# Mutating a nanobody against the amidase AmpD

The target is 1,6-anhydro-N-acetylmuramyl-L-alanine amidase AmpD from Citrobacter freundii.

Target sequence: MLLDEGWLAEARRVPSPHYDCRPDDENPSLLVVHNISLPPGEFGGPWIDALFTGTIDPNAHPYFAGIAHLRVSAHCLIRRDGEIVQYVPFDKRAWHAGVSSYQGRERCNDFSIGIELEGTDTLAYTDAQYQQLAAVTNALITRYPAIANNMTGHCNIAPERKTDPGPSFDWARFRALVTPSSHKEMT

Starting nanobody, numbered sequentially along the chain: QVQLVESGGGVVQPGRSLRLSCAASGFTLSFYPMGWYRQAPGKQRELVAYINESGLLTRYADSVKGRFTISRDNSKNTMYLQMNSLKPEDTAVYYCARINEFTDRPDYWGQGTQVTVSS

The predicted pose of the binder on its target:
Amino acid sequence: MLLDEGWLAEARRVPSPHYDCRPDDENPSLLVVHNISLPPGEFGGPWIDALFTGTIDPNAHPYFAGIAHLRVSAHCLIRRDGEIVQYVPFDKRAWHAGVSSYQGRERCNDFSIGIELEGTDTLAYTDAQYQQLAAVTNALITRYPAIANNMTGHCNIAPERKTDPGPSFDWARFRALVTPSSHKEMT
Amino acid sequence: QVQLVESGGGVVQPGRSLRLSCAASGFTLSFYPMGWYRQAPGKQRELVAYINESGLLTRYADSVKGRFTISRDNSKNTMYLQMNSLKPEDTAVYYCARINEFTDRPDYWGQGTQVTVSS
């Protein structure tokens, strides 16, 4: 899996206006895993692309009236079948974390990459989703080595308000699929 | 049309229990985080208890932790607050609220139900 100027070569590109520059053009050093389904509990529709590009029709579903005005985005979405969609180049700041903290540092959008898994807290993610998340993560680690030791869930950076990716996400399985960093030998 | 209707308030002695209900209509309760707020006379409205869409996350104000329990029954489109070991300082109007999961702010409120704890 190859990166081309902050874009995954194998992703469907859906460019979002919902991004800005990272402060001081800092390289991202944290991966944050999320889940999303729109409408809640439903998969396969065009609505996540529409939300993250600011084009969601508030009248298409009763839930959408309350979210159509929001300025939110992730870098990528991995759908149930493993399709990868990318909205924001990785060197830019997506708006995915909200009020957050990681190891004492606030504003996790500034230094993180947000990847959404189409899913819920309680439904198992698909084999295709695990394989593709690991493939994307391995490509990100090659470009941004700090990510190898900094992978977390939205629930861990915002524990008082978020639960995603939920207990249905198998962290041990995901971490086993990610290529280990070079081992440093000490004598 | 979104509506939230609280019930179960009343006057009780200290140490007793009450169960509040919040009946939702015009929307699917399971799509939204929900909260119970209260407002005592002369004070600002404060969050008492929070529950997310799935029920996996609950959060409580320090003053009620261990005494109050929020729950939801999505099949009845209803949220609850079980209030045990009530104290005079729990006297307030209690409101249920629908919360926007992306902003974490209430977007709809009930009319409120009075809870009075006095000897």

All structures and binding effects here come from computation rather than experiment.

## The three CDRs around target Pro40, Tyr63 and Thr163

What does F31V do in CDR1? Predicted binding is about the same, and the starting design remains the parent sequence. Binder Phe31 lies against target Pro40, His61 and Tyr63, while the smaller valine reaches only Pro40, suggesting that the ring's other contacts add little.

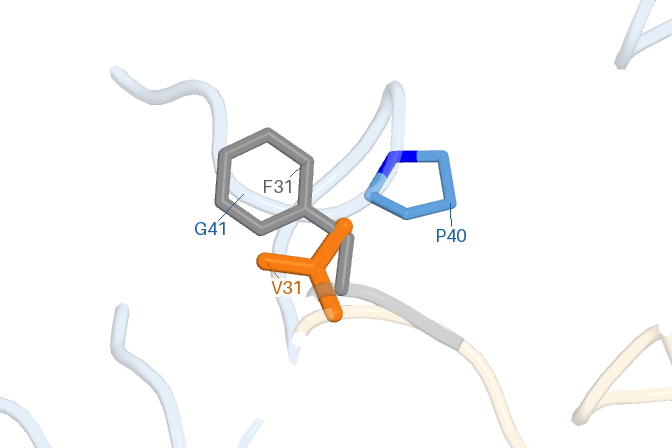
F31V near target Pro40 and Gly41, with the old binder overlaid on the new pose, the old side chain gray, the new one orange and target residues blue. Dashes in these pictures mark polar contacts in a single prediction; the description keeps to bonds found in a majority of the models.

How does N52H+E101I fare? It is a poorer predicted binder and is dropped. In CDR2, His52 keeps the hydrogen bond to target Thr163. In CDR3, Ile101 loses glutamate's hydrogen bond to target Tyr63, though its backbone bonds to target Lys162. Extra bulk at 52 or lost polarity at 101 could be responsible.

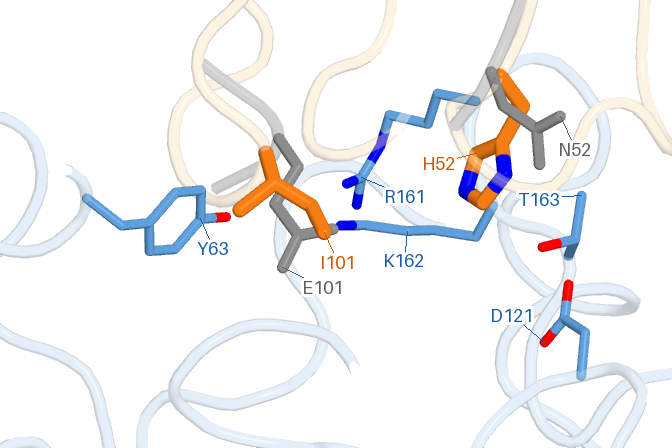
N52H+E101I with target Tyr63, Lys162 and Thr163.

What happens when F31I+Y32I+S54R+N100F alters all three CDRs? The mutant is a far poorer predicted binder and is discarded. It has no reliable pose, so its contacts are unknown. The mutations remove two CDR1 rings that rested on target Tyr63, and an amide that bonded to the backbone of target Gly66, but no single cause is isolated.

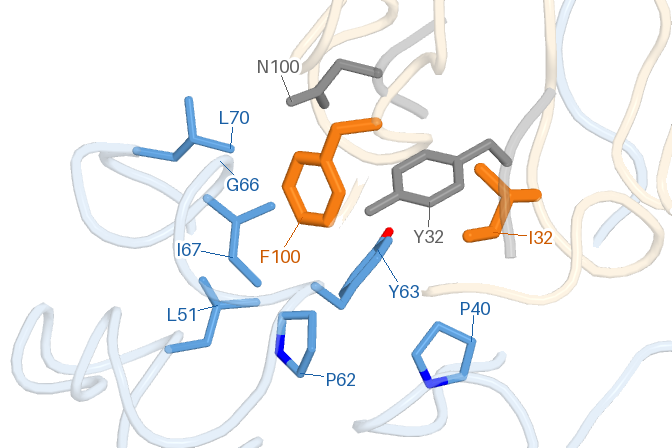
N100F and Y32I with target Pro40, Tyr63, Gly66 and Ile67.

What follows from Y32I+L57Q? A much poorer predicted binder results, and the parent sequence stays. Binder Tyr32 had touched target Tyr63, and binder Leu57 had lain against target Arg161 and Thr163. Losing either aromatic or aliphatic packing may matter, but the mutant cannot be placed with confidence.

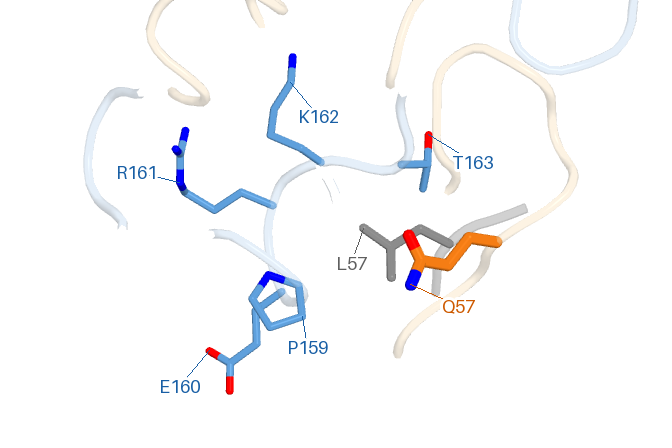
L57Q beside the target loop from Pro159 to Thr163.

How does N52S+E101Q compare? It is a better predicted binder and becomes the parent sequence. Binder Ser52 only grazes target Thr163, giving up a hydrogen bond, while binder Gln101 keeps the bond to target Tyr63 without glutamate's charge. The contacts do not explain the gain. Since N52H+E101I also removed that charge, a small residue at 52 or a polar one at 101 may be needed too.

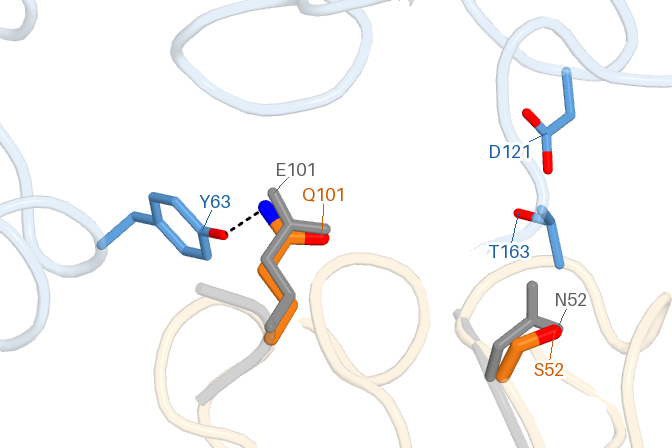
N52S+E101Q with target Tyr63, Asp121 and Thr163.

What does Q101R do in CDR3? It makes a slightly better predicted binder and is carried forward. Arginine gives up the bond to target Tyr63 but hydrogen-bonds to both the side chain and backbone of target Asn35, while its own backbone bonds to target Lys162. Binder Arg59 also gains a salt bridge with target Glu160. Repulsion between the new arginine and Lys162 may limit the benefit.

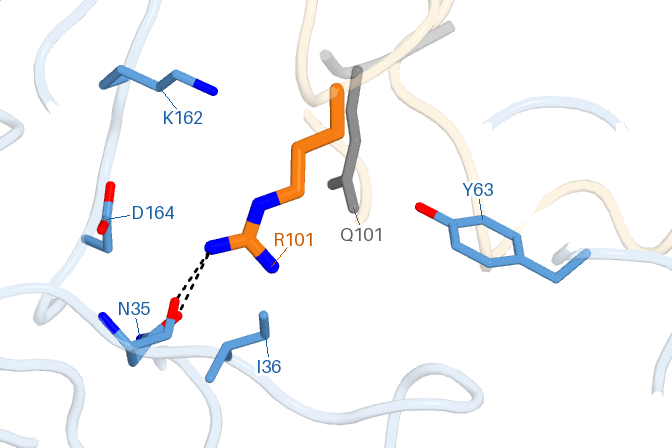
Q101R among target Asn35, Tyr63, Lys162 and Asp164.

## The edge near target Pro40 and Asp121, and outlying binder positions

Does F31D+E53Q change anything? The mutant is about as good a predicted binder, and is not adopted. Binder Asp31 retains only the contact with target Pro40, as valine did. In CDR2, Glu53 had no stable partner, and Gln53 merely brushes the same proline.

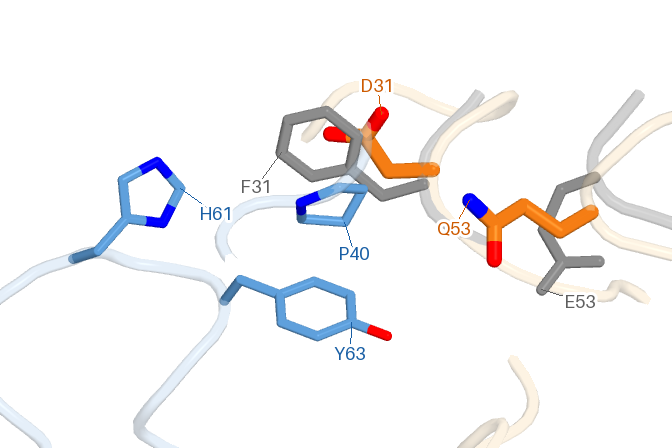
F31D+E53Q with target Pro40, His61 and Tyr63.

What about F31D+E53Q+G55S+R105K? This is a better predicted binder, and all four mutations enter the parent sequence. Binder Asp31 again touches only target Pro40, but binder Gln53 now rests on target Asp121 and hydrogen-bonds to Thr163. Binder Asn100 switches its bond from target Gly66 to Tyr63, and binder Arg59 loses its salt bridge. Comparison with the previous mutant implicates G55S, R105K or both. Neither position makes steady target contact, so they may act through loop shape.

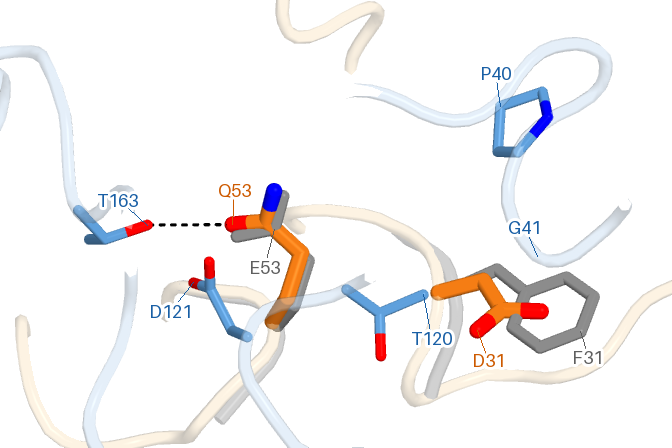
F31D and E53Q near target Pro40, Asp121 and Thr163, with the old binder overlaid on the new pose.

What is the effect of L29F+K105L? The mutant is a poorer predicted binder and is set aside. Neither binder position holds a target contact before or after, so direct contacts offer no explanation. The new hydrophobic side chains might alter how CDR1 or CDR3 sits.

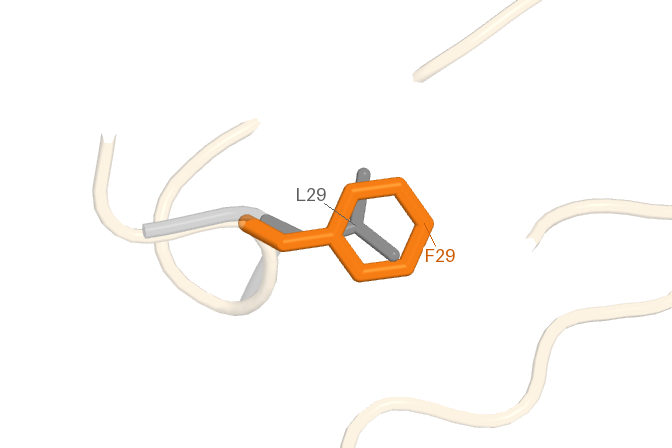
L29F, with no target residue near enough to draw.

## CDR3 and CDR2 against target Tyr63 and the Glu160 to Pro167 loop

Where does N100I+D107L leave the design? It is a far poorer predicted binder, so neither mutation is kept. Binder Asn100 had touched and hydrogen-bonded to target Tyr63, which binder Asp107 only skimmed. No dependable pose emerges. Isoleucine cannot replace the amide's bond, a plausible cause, though D107L may contribute.

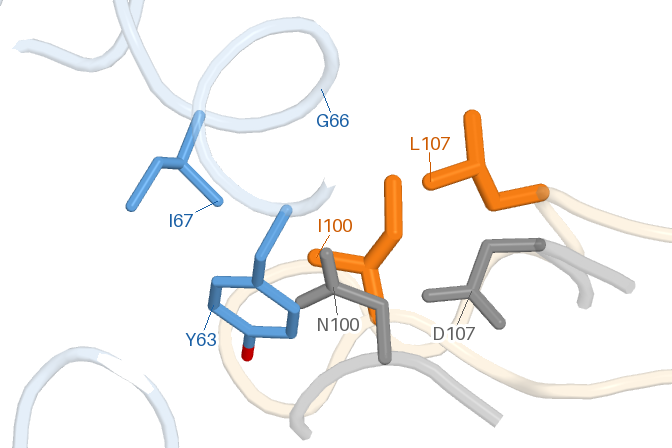
N100I+D107L near target Tyr63, Gly66 and Ile67.

How does Q53A+R101Q turn out? Predicted binding hardly moves, and the parent sequence stands. Binder Ala53 loses target Asp121 and Thr163. Binder Arg101, which in this parent also forms a salt bridge with target Asp164, gives way to a glutamine that bonds to target Tyr63 instead of Asn35 and Asp164. New contacts from binder Ser54 and Leu56 to target Asp121 may compensate.

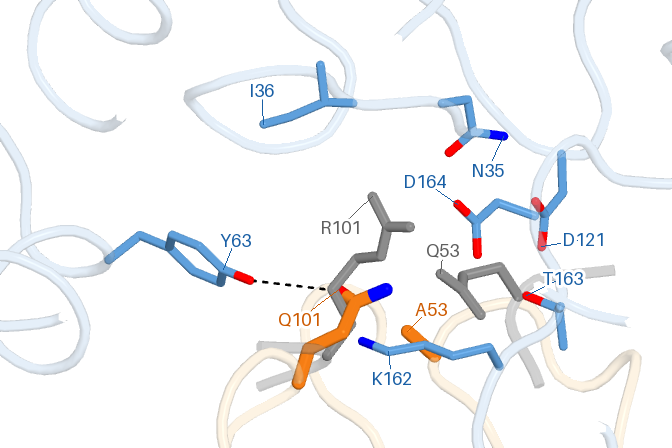
Q53A+R101Q with target Asn35, Tyr63, Asp121, Thr163 and Asp164.

What comes of S54W+R59H in CDR2? It gives a much poorer predicted binder and is rejected. Binder Ser54 touched target Pro167, whereas tryptophan lies across target Thr120, Asp121 and Thr122. Binder His59 preserves the bond to the backbone of target Glu160. Farther away, binder Asp31 and Phe102 lose target Pro40 and Leu70 respectively, so the bulky ring may disturb the overall fit, although R59H cannot be excluded.

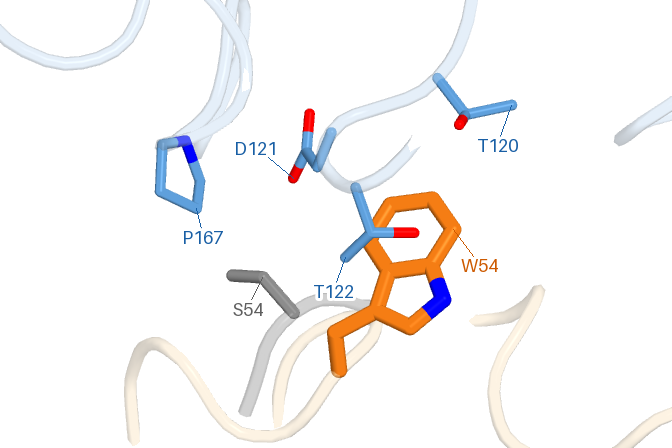
S54W with target Thr120, Asp121, Thr122 and Pro167.

How does the design respond to Y32A+Q53A+L57Q+T103A? It becomes a far poorer predicted binder, and the parent sequence is retained. Binder Ala32 loses target Pro40 and Tyr63, and binder Ala53 loses its partners too. Binder Gln57 and Ala103 still touch target Thr163 and Leu70 respectively. Because Q53A was tolerated earlier, the missing ring is a likely cause, though L57Q also remains suspect.

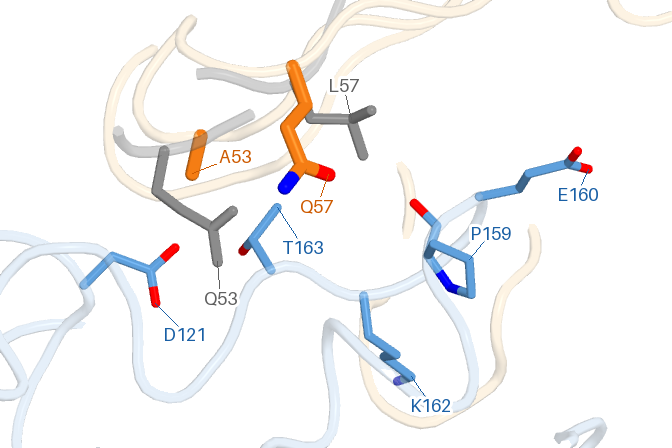
L57Q and Q53A with target Asp121, Glu160 and Thr163.

## CDR1, the flank of CDR2 and the CDR3 tip

What does D31F+S55G+T58K+R101Q produce? The result is a poorer predicted binder, which is not kept. The pose shifts, and binder Phe31 touches target Tyr63 as well as Pro40. Binder Gln101 bonds to target Tyr63 but loses Asn35, Lys162 and Asp164, while binder Asn100 loses its Tyr63 bond. Binder positions 55 and 58 have no steady target contact, yet may matter indirectly.

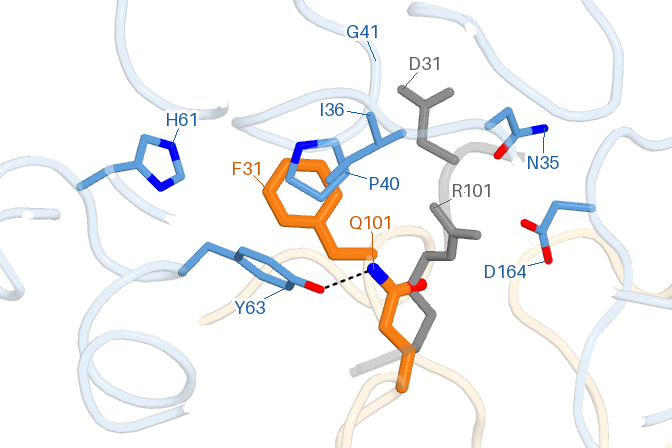
R101Q and D31F with target Asn35, Pro40, Tyr63 and Asp164.

Where does D31F+Y32F+Q53S+T103I stand? It is a comparable predicted binder, leaving the parent sequence unchanged. Binder Phe31 extends from target Pro40 to Gly41, Thr120 and Leu123. Binder Ser53 bonds to target Asp121 instead of Thr163, and binder Ile103 stays on target Leu70. Binder Phe32 keeps target Pro40 and Tyr63, suggesting that the ring matters more than the hydroxyl.

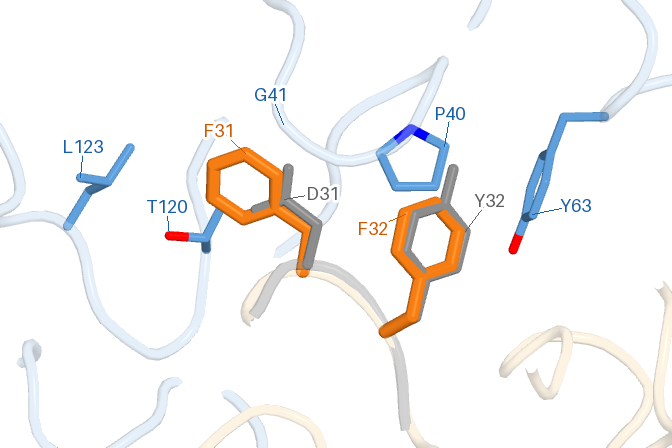
D31F and Y32F with target Pro40, Gly41, Tyr63, Thr120 and Leu123.

How does D31F+S55G+T58I+R101Q perform? This mutant is a far poorer predicted binder and is dropped. Binder Phe31 touches only target Pro40, binder Gln101 trades target Asn35 and Asp164 for Tyr63, and binder Asn100 again loses its hydrogen bond. Only position 58 differs from the T58K mutant, so isoleucine appears less suitable than lysine there, although neither steadily contacts the target.

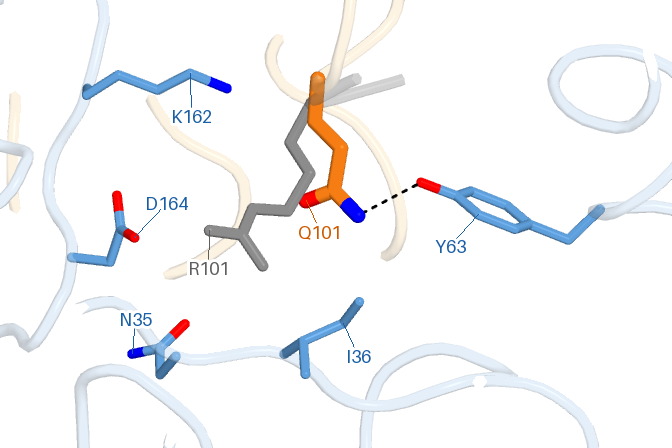
R101Q with target Asn35, Tyr63, Lys162 and Asp164.

What does L57I do alone? Predicted binding is essentially level, so leucine stays. Binder Ile57 keeps the contact with target Thr163 and adds Glu160, while binder Ser54 exchanges target Pro167 for a bond to Asp121. Either aliphatic side chain seems to suit this loop.

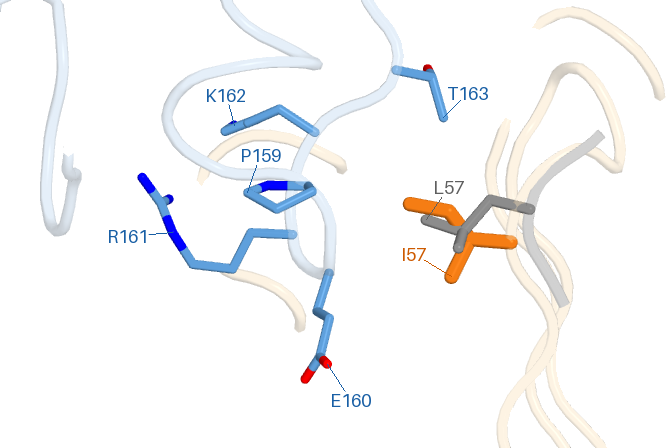
L57I beside target Glu160, Arg161 and Thr163.

What results from Y32M+F102W? It is a poorer predicted binder and is not adopted. Binder Met32 still touches target Pro40 and Tyr63. Binder Phe102 sat among target Ile36, Leu38, Tyr63, Ile67 and Leu70; tryptophan loses Leu38 and adds Leu51 and Val72, while binder Thr103 leaves target Leu70. The larger ring may fit this hydrophobic patch less well, or flexible methionine may be a poor substitute for tyrosine.

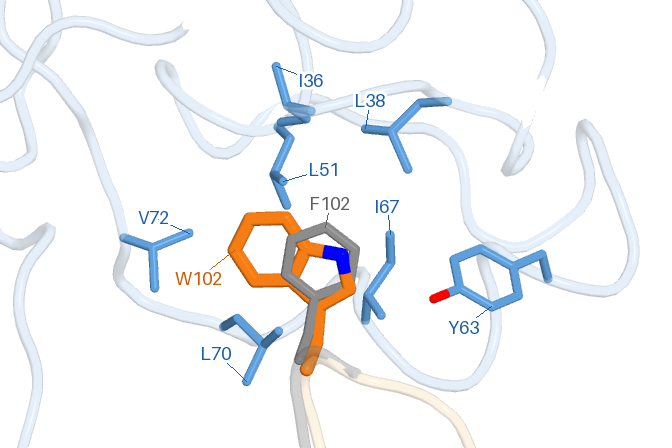
F102W among target Ile36, Leu38, Leu51, Tyr63, Ile67, Leu70 and Val72.

## The whole interface

The best design carries F31D+N52S+E53Q+G55S+E101R+R105K. It is a far better predicted binder than the start, with an interface modelled at moderate confidence.

Final sequence: QVQLVESGGGVVQPGRSLRLSCAASGFTLSDYPMGWYRQAPGKQRELVAYISQSSLLTRYADSVKGRFTISRDNSKNTMYLQMNSLKPEDTAVYYCARINRFTDKPDYWGQGTQVTVSS

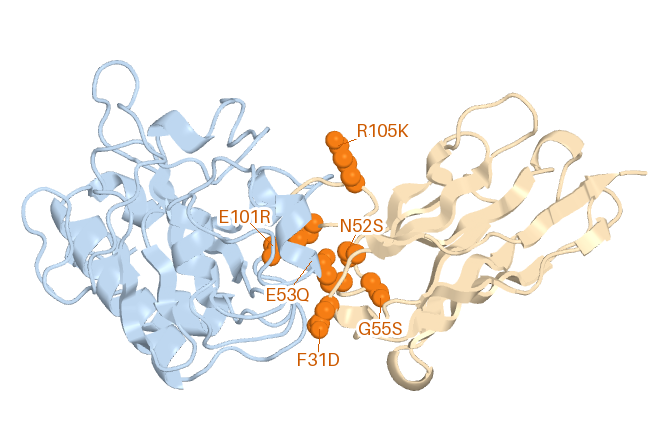
The final complex, with the target pale blue, the binder pale orange and side chains that differ from the start as orange spheres.

The predictions favor a binder that surrounds target Tyr63 with an aromatic ring at 32, a hydrogen-bonding asparagine at 100, and phenylalanine at 102 in the adjoining hydrophobic patch. At binder position 101, arginine reaches target Asn35 and Asp164, with only a slight edge over glutamine. In CDR2, they favor serines at 52 and 54 and leucine or isoleucine at 57 against target Thr163. Binder Ser55 and Lys105 are favored as a pair despite lacking steady contacts, while positions 31, 53 and 103 appear more permissive.

The predictions disfavor mutants with nonaromatic residues at binder position 32, bulky ones at 54, glutamine at 57, isoleucine at 58, hydrophobic residues at 100 or tryptophan at 102. These mutations all came in combinations, so each warning is an inference. Added contacts alone do not reliably make a better predicted binder.